An arginine on a loop, set between a threonine and a serine, marks the site examined here on the Holliday junction resolvase RuvX from Acinetobacter. The binder was a helical minibinder of 69 residues. All structures were models, and computation alone decided whether a change strengthened, loosened or maintained binding.

Target sequence: MKVIGFRSGSKSIRFAILEKNGENISLINSDKENELKIPITIKSEEDQIDWVYCEIERILRQNSNTDKIVVKMAEFTRSDTKVKRLISYFDAVILLNAKKANKEVTTKLYSQIGIKRMDVKEKSEAICGKTKQKWDEQIADAIYVAYSEF

Starting binder sequence: QEFEQILQELVQQLDAEDRQQLQQMAQQFQQQGEDALDDFLILAADVADSNGVDSDEIKRAAYRFVRQQ

Folding the sequences together gives this model.
Amino acid sequence: MKVIGFRSGSKSIRFAILEKNGENISLINSDKENELKIPITIKSEEDQIDWVYCEIERILRQNSNTDKIVVKMAEFTRSDTKVKRLISYFDAVILLNAKKANKEVTTKLYSQIGIKRMDVKEKSEAICGKTKQKWDEQIADAIYVAYSEF
Amino acid sequence: QEFEQILQELVQQLDAEDRQQLQQMAQQFQQQGEDALDDFLILAADVADSNGVDSDEIKRAAYRFVRQQ
């Protein structure tokens, strides 16, 4: 079974591609691309959304044998910030791409995957090791949310 | 207090827009405590990661701040 986990930020989207073969779960992109960084020259939200759409489409096309897509979404809060709005926009783009690719897709909060924010980096590292190109909390979120589907 | 020291070290590494946003949210968090914790953590992680800065120290400081309230 192959699962892609996504974690959107306001300026980039992190992703992790996990595959289970028998009892082994491996991170396919451990030493490969794991961040879709929005070019600084793309200023408008509509152009950022379009760029993200095209990049997510590329990732899904390059991994067409994926069984499930899962998005770690931001926790529900009372404030409406530009950062949270952009994260929600990019999450919606991921959901749309999964729909168009006929992939099963879901969204999850930390509580739904049974982990606390402060523990996610340690737990993801224990499962998959540190990634080579980008390693941060958002990468760890993408790993753990994908792991939660096995 | 430890939180404010760690916050100031972080914000000096951010661009001006991200610095302003985080400082404003930090003021709200210090006034509202746990009620604003997730808002602070979401913003802090996002702006730190966007600037190539590790957010672990400020996140731990925020959790300690809430526990002391």
């Amino acid at each position: 079974m192959k699962v892609i986990g996504f974690r959107s930020g306001s300026k980039s989207i992190r992703f992790a591609i996990l595959e289970k073969n028998g009892e082994n779960i491996s991170l396919i992109n451990s030493d490969k691309e794991n961040e879709l960084k929005i070019p600084i020259t793309i200023k408008s939200e509509e152009d950022q959304i379009d760029w993200v759409y095209c990049e997510i489409e590329r990732i899904l096309r390059q991994n067409s044998n994926t069984d499930k897509i899962v998005v770690k979404m931001a926790e529900f809060t009372r404030s409406d910030t530009k950062v949270k709005r952009l994260i929600s926009y990019f999450d919606a783009v991921i959901l749309l791409n999964a729909k168009k690719a006929n992939k099963e897709v879901t969204t999850k909060l930390y509580s739904q995957i049974g982990i606390k924010r402060m523990d996610v980096k340690e737990k993801s590292e224990a499962i998959c090791g540190k990634t080579k190109q980008k390693w941060d909390e958002q990468i760890a979120d993408a790993i753990y949310v994908a792991y939660s589907e096995f | 207090q430890e939180f404010e020291q760690i916050l100031q070290e972080l914000v000096q590494q951010l661009d001006a827009e991200d610095r302003q946003q985080l400082q404003q949210m930090a003021q709200q968090f210090q006034q509202q405590g746990e009620d604003a914790l997730d808002d602070f953590l979401i913003l802090a992680a996002d702006v730190a990661d966007s600037n190539g800065v590790d957010s672990d120290e400020i996140k731990r400081a925020a959790y300690r701040f809430v526990r002391q309230q």

At the start, binder helix 3 ran past the target's T77–S79 loop, V83, K84 and S10, while helix 4 met target R117, M118, K121 and E137. Every replacement was in the binder, and each trial was made from and compared with the best design so far, the parent.

Trial 1, L43M/V47L/K59M, improved predicted binding. On helix 4, K59 had formed a salt bridge with target E137, whereas M59 lay against both E137 and R117, whose long side chains offer some nonpolar surface. On helix 3, residue 43 moved from target V83 to T81, and L47 grazed V83. No replacement could be credited alone, and all three were carried forward.

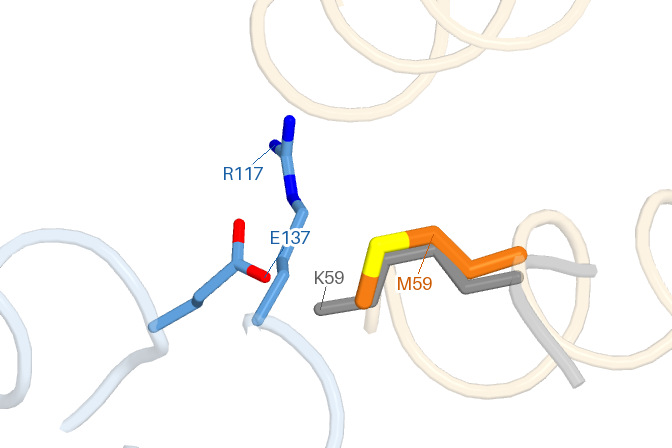
K59M is shown with target R117 and E137, with the old side chain gray, the new one orange and target residues blue. Only one of the repeated predictions is pictured each time, with dashes for its possible hydrogen bonds; the discussion ignores those that don't recur across predictions.

In trial 2, M59E weakened predicted affinity. Glutamate lost the methionine's contact with target R117 and put a negative charge beside E137, suggesting repulsion. The parent was retained.

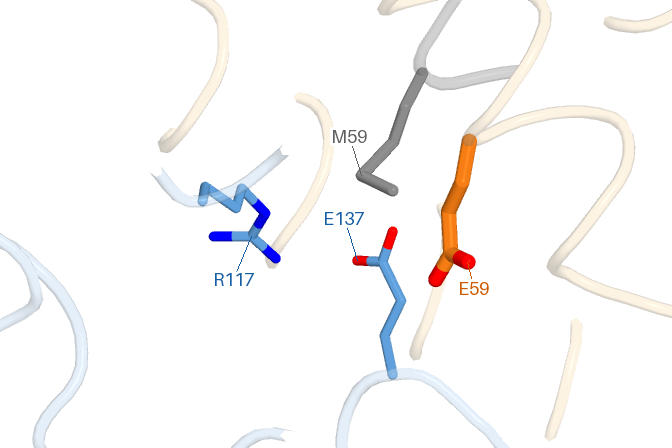
M59E is shown with target R117 and E137.

Trial 3, M25Q/D35Y/Y63L, had a looser modelled hold than the parent. Residue 25 still only brushed target S79 and T81, Y35 leaned more fully against R78, and L63 met M118 as the tyrosine had. Binder M59 shifted from E137 to M118. These contacts did not clearly explain the decline, and the variant was dropped.

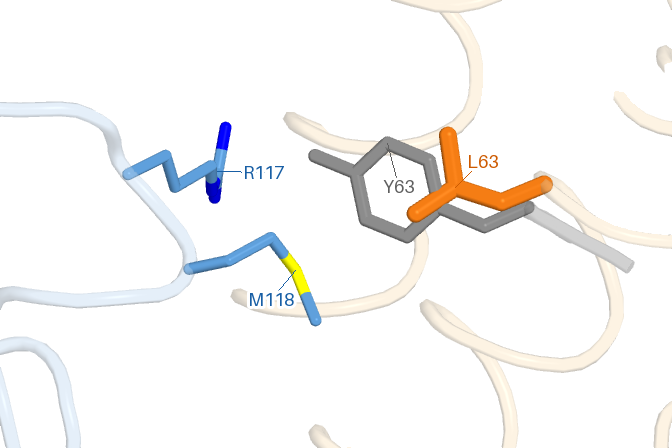
Y63L is shown with target R117 and M118.

According to the prediction, trial 4, F29L/D46L/M59Q, bound far worse than the parent. On helix 3, leucine gave up D46's hydrogen bonds to target S10 and lay against K84 and I87. Q59 traded nonpolar contact for a hydrogen bond to R117, and residue 29 still made no lasting contact. Binder D39 also lost its hydrogen bonds to T77 and S79. The cause could not be isolated, and nothing was kept.

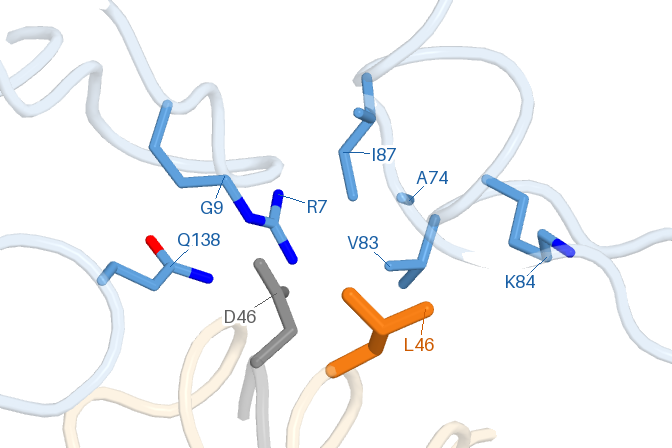
D46L is shown with target G9, V83, K84 and I87.

For trial 5, Q32N/D46Q/D49E, computed binding was greatly weakened. The variant could not be placed reliably on the target, so its contacts were unknown. In the parent, which was kept, Q32 grazed target R78, D46 bonded to S10, and D49 sat near the acidic D136 and E137.

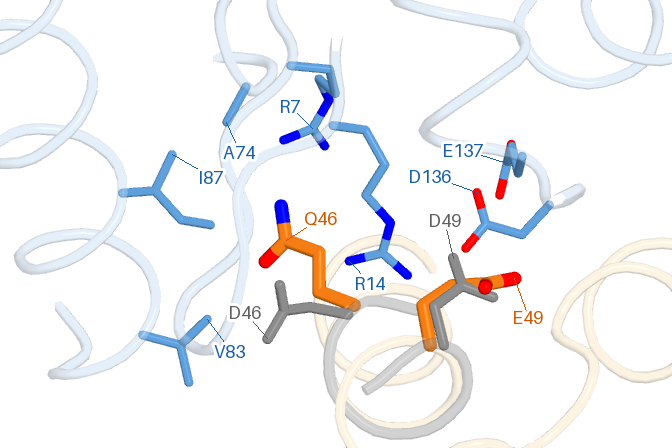
D46Q/D49E is shown with target R7, R14, V83, D136 and E137.

In trial 6, E17Q/D39Y/M59W sharply reduced predicted affinity, again leaving the binder's placement uncertain. It removed the acids that had paired with target K82 and K84, the latter also bonded to T77 and S79, and put a bulky ring at 59. Lost pairing or crowding may have contributed, and the variant was discarded.

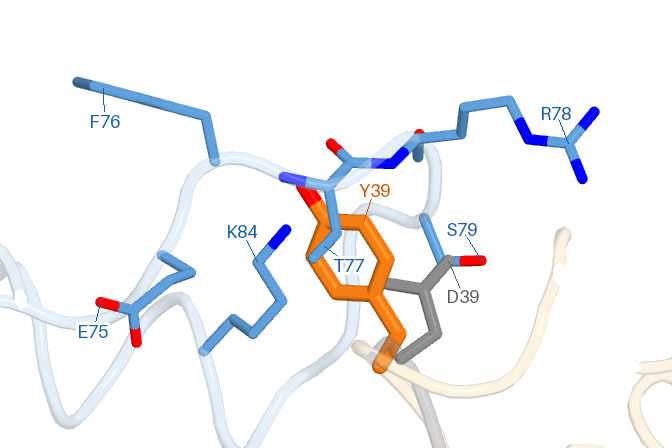
D39Y, laid onto the parent's pose, is shown with target T77, R78, S79 and K84.

Trial 7, Q32E/I42E/D46L, had a firmer modelled hold, and the binder shifted on the target. E32, on helix 2, formed a salt bridge with target R78, which glutamine had only grazed. On helix 3, the loosely contacting I42 gave way to a glutamate that bridged R7 and R117, bonded to the E75 backbone and lay along A74, E75 and T77. L46 exchanged the S10 hydrogen bonds for nonpolar contact with V83, K84 and I87. Because D46L had also appeared in trial 4, its value probably depended on the accompanying residues, perhaps the new acids. All three were carried forward.

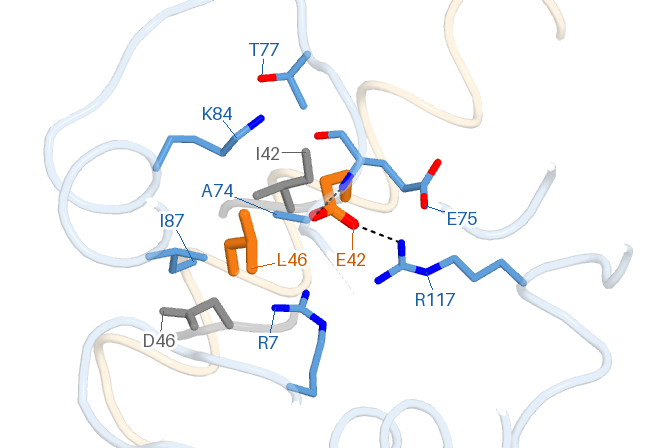
I42E/D46L is shown with target R7, E75, K84, I87 and R117.

Trial 8, D39Q/L46V/M59F, was predicted to bind far worse than this parent. Q39 kept the hydrogen bond to the target R78 backbone but lacked the charge, and the shorter V46 no longer reached K84. F59 made fuller contact with R117 and E137. The loss could not be assigned to one replacement, and none was kept.

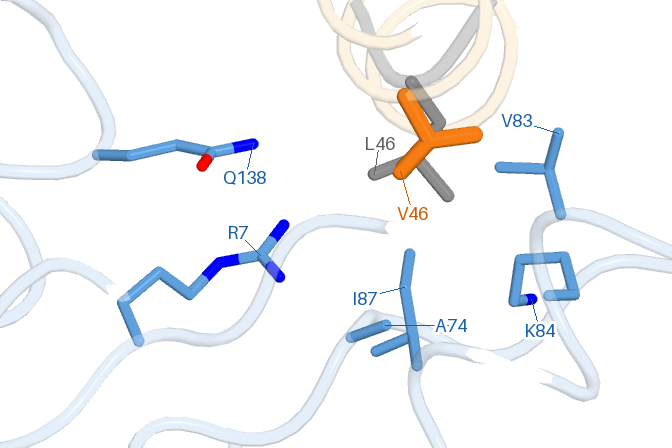
L46V is shown with target V83, K84 and I87.

For trial 9, D39E, computed binding was much weakened. The longer acid kept aspartate's contacts with target T77 and R78 and added a salt bridge to R78, but binder M43 lost contact with K84 and binder S50 lost its hydrogen bond to S10. The extra methylene may have displaced helix 3. D39 stayed.

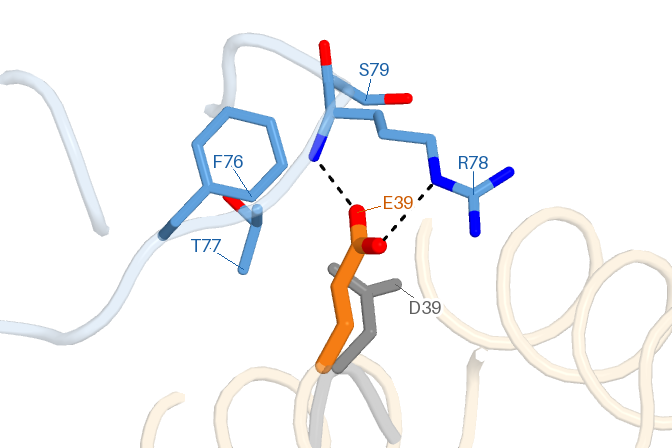
D39E is shown with target T77, R78 and S79.

In trial 10, A45V greatly lowered predicted affinity. Alanine on helix 3 had just brushed target R117 and E137. Valine pressed against E137, and binder S50 traded its bond to S10 for one to K11. The branched side chain was probably too large for this gap, and it was rejected.

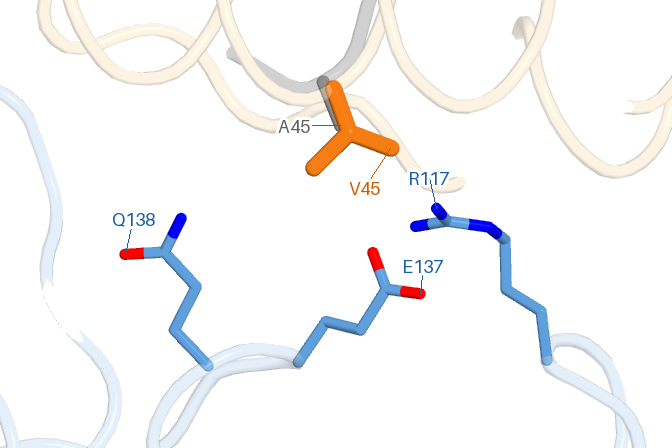
A45V is shown with target R117, E137 and Q138.

With M25E, trial 11, the modelled hold was firmer than the parent's. Methionine on helix 2 had only skimmed target S79, whereas glutamate hydrogen-bonded to it, and binder S50 gained a backbone hydrogen bond to K11. A carboxylate plausibly suited this polar, positively charged loop. M25E was carried forward.

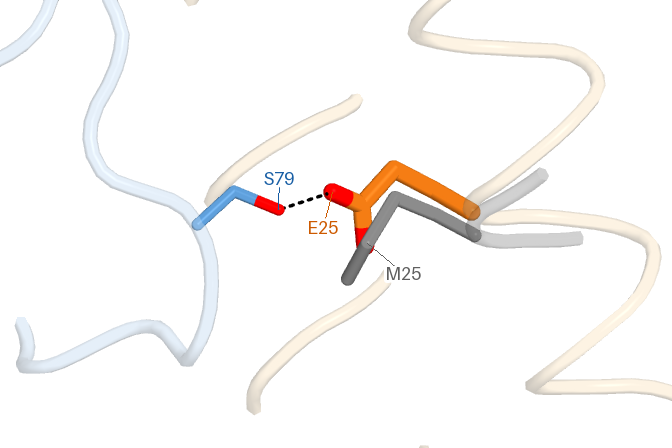
M25E is shown with target S79.

According to the prediction, trial 12, Q28R, bound far worse. Glutamine on helix 2 had rested against target R78, and arginine brought a like charge close to it. Repulsion was the likely cause, despite a new salt bridge from binder D39 to R78. Q28 stayed.

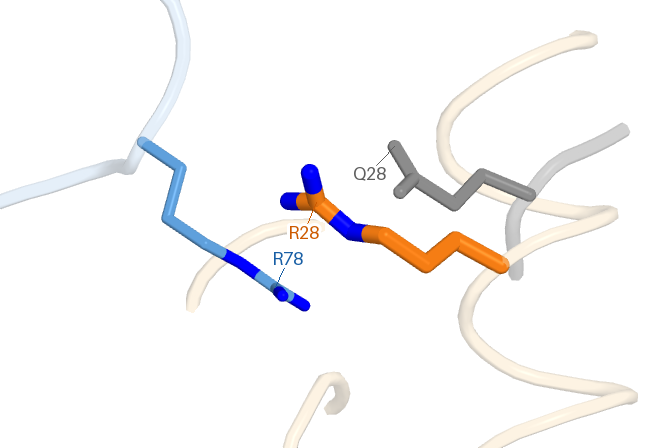
Q28R is shown with target R78.

For trial 13, A45S, computed binding was about unchanged. Serine added a hydrogen bond to target E137, which alanine had only brushed. Together with the valine result, this suggested that small size mattered more here than polarity. The parent was retained.

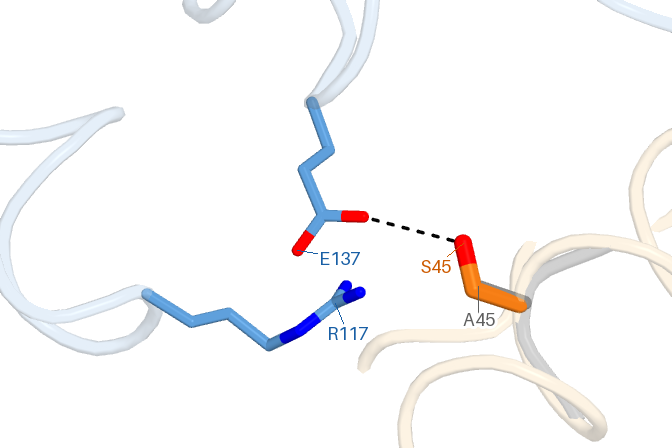
A45S is shown with target R117 and E137.

In trial 14, Q28F/M43E/S50A left predicted affinity much as it was. F28 lay against target R78 as glutamine had. E43 gave up methionine's contact with T81 but bonded to T77 and paired with K84, while A50 lost the bonds to S10 and K11. Binder E25 replaced E32 as the partner of R78. Gains and losses may have cancelled, and the parent stood.

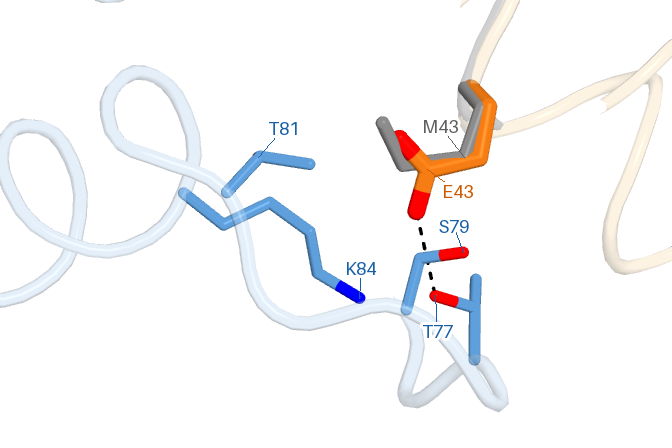
M43E is shown with target T77, T81 and K84.

Trial 15, M43L/L46F/Y63R, had a far looser modelled hold, with no dependable placement on the target. The original side chains had covered target T77 and T81, the V83/K84/I87 patch, and M118, respectively. Phenylalanine may have overfilled its site, or arginine may have suited the basic surroundings of M118 poorly. The variant was dropped.

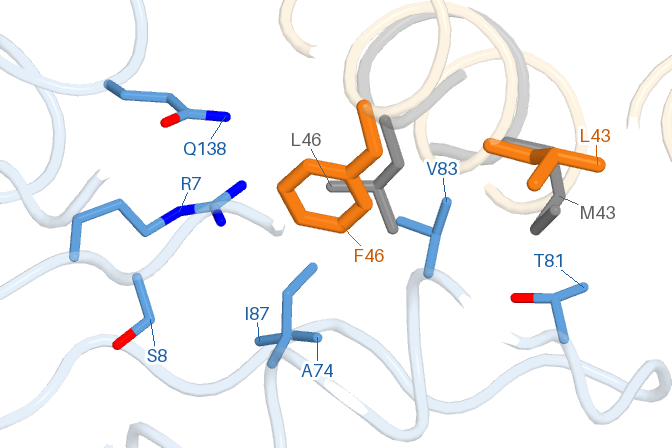
M43L/L46F is shown with target T81, V83 and I87.

Trial 16, Q27R, was predicted to bind about as well as the parent. Neither side chain at this helix 2 position made lasting contact with the target, which probably explained why the charge was tolerated here but not at 28. It was not adopted.

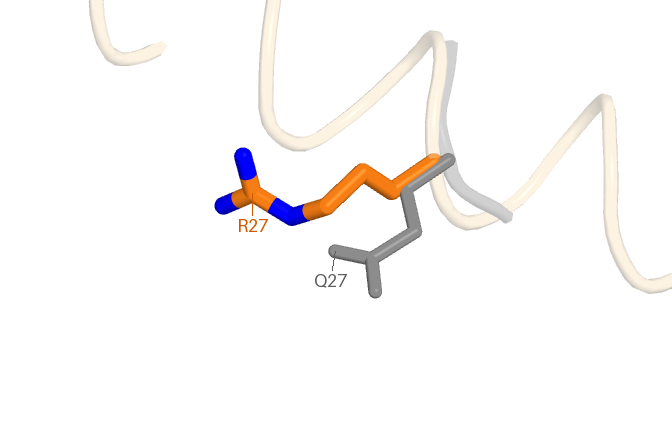
Q27R is shown with no target residue near enough to be drawn.

For trial 17, E25M/D35E/L46V, computed binding was greatly weakened. It undid the helpful replacement at 25, removing the hydrogen bond to target S79, while E35 only grazed R78, as aspartate had. V46 again fell short of K84, and binder L41 lost R117. Valine at 46 was suspect but never tested alone, and the parent was kept.

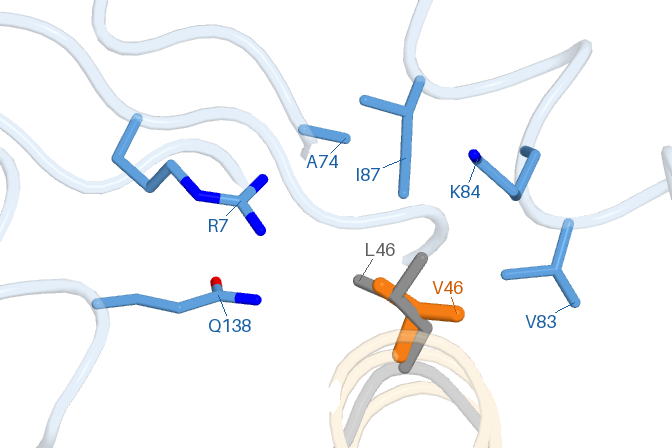
L46V is shown with target V83, K84 and I87.

In trial 18, L41F/M43W/D56E sharply reduced predicted affinity. F41 extended from target R117 to M118, W43 spread from T77 and T81 to S79, V83 and K84, and E56 kept the salt bridge to K121. However, binder Q21 lost T81 and L46 lost K84, so the larger rings may have disturbed the neighbouring fit. The variant was discarded.

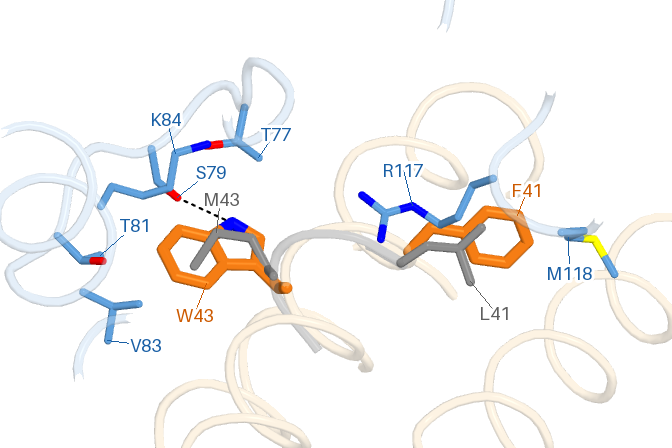
L41F/M43W is shown with target T77, T81, V83, K84, R117 and M118.

The best design was that of trial 11, carrying M25E/Q32E/I42E/L43M/D46L/V47L/K59M. It was predicted to bind far better than the start, with a confidently modelled interface.

Final binder sequence: QEFEQILQELVQQLDAEDRQQLQQEAQQFQQEGEDALDDFLEMAALLADSNGVDSDEIMRAAYRFVRQQ

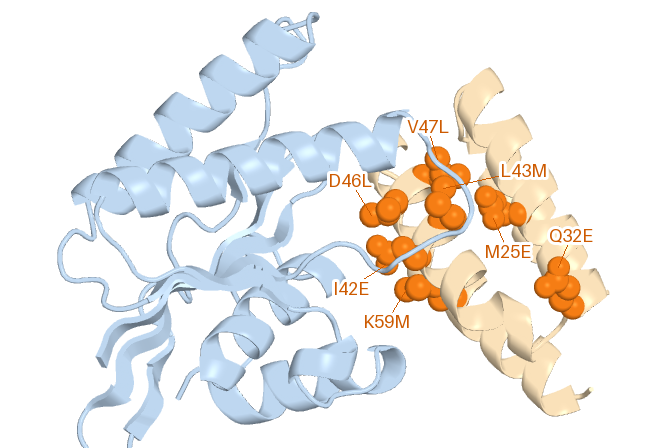
The final complex is shown with the target pale blue, the binder pale orange and side chains differing from the start as orange spheres.

For this target, the predictions favored binder acids facing its basic and polar groups: E25 at S79, E32 at R78, E42 between R7 and R117, and D56 at K121, with the short D39 against the T77–R78 loop. They favored leucine at 46 on the V83/K84/I87 patch when accompanied by E32 and E42, and retained L41 and M59 against R117, M43 against T77 and T81, and Y63 against M118. Most of these preferences came from grouped replacements and were not isolated. Position 45 appeared to need a small residue, alanine or serine. The predictions argued against a positive charge at 28 beside R78, an acid at 59 beside E137, a longer acid at 39 and valine at 45, and less directly against valine at 46 or large aromatic rings at 41, 43 and 46.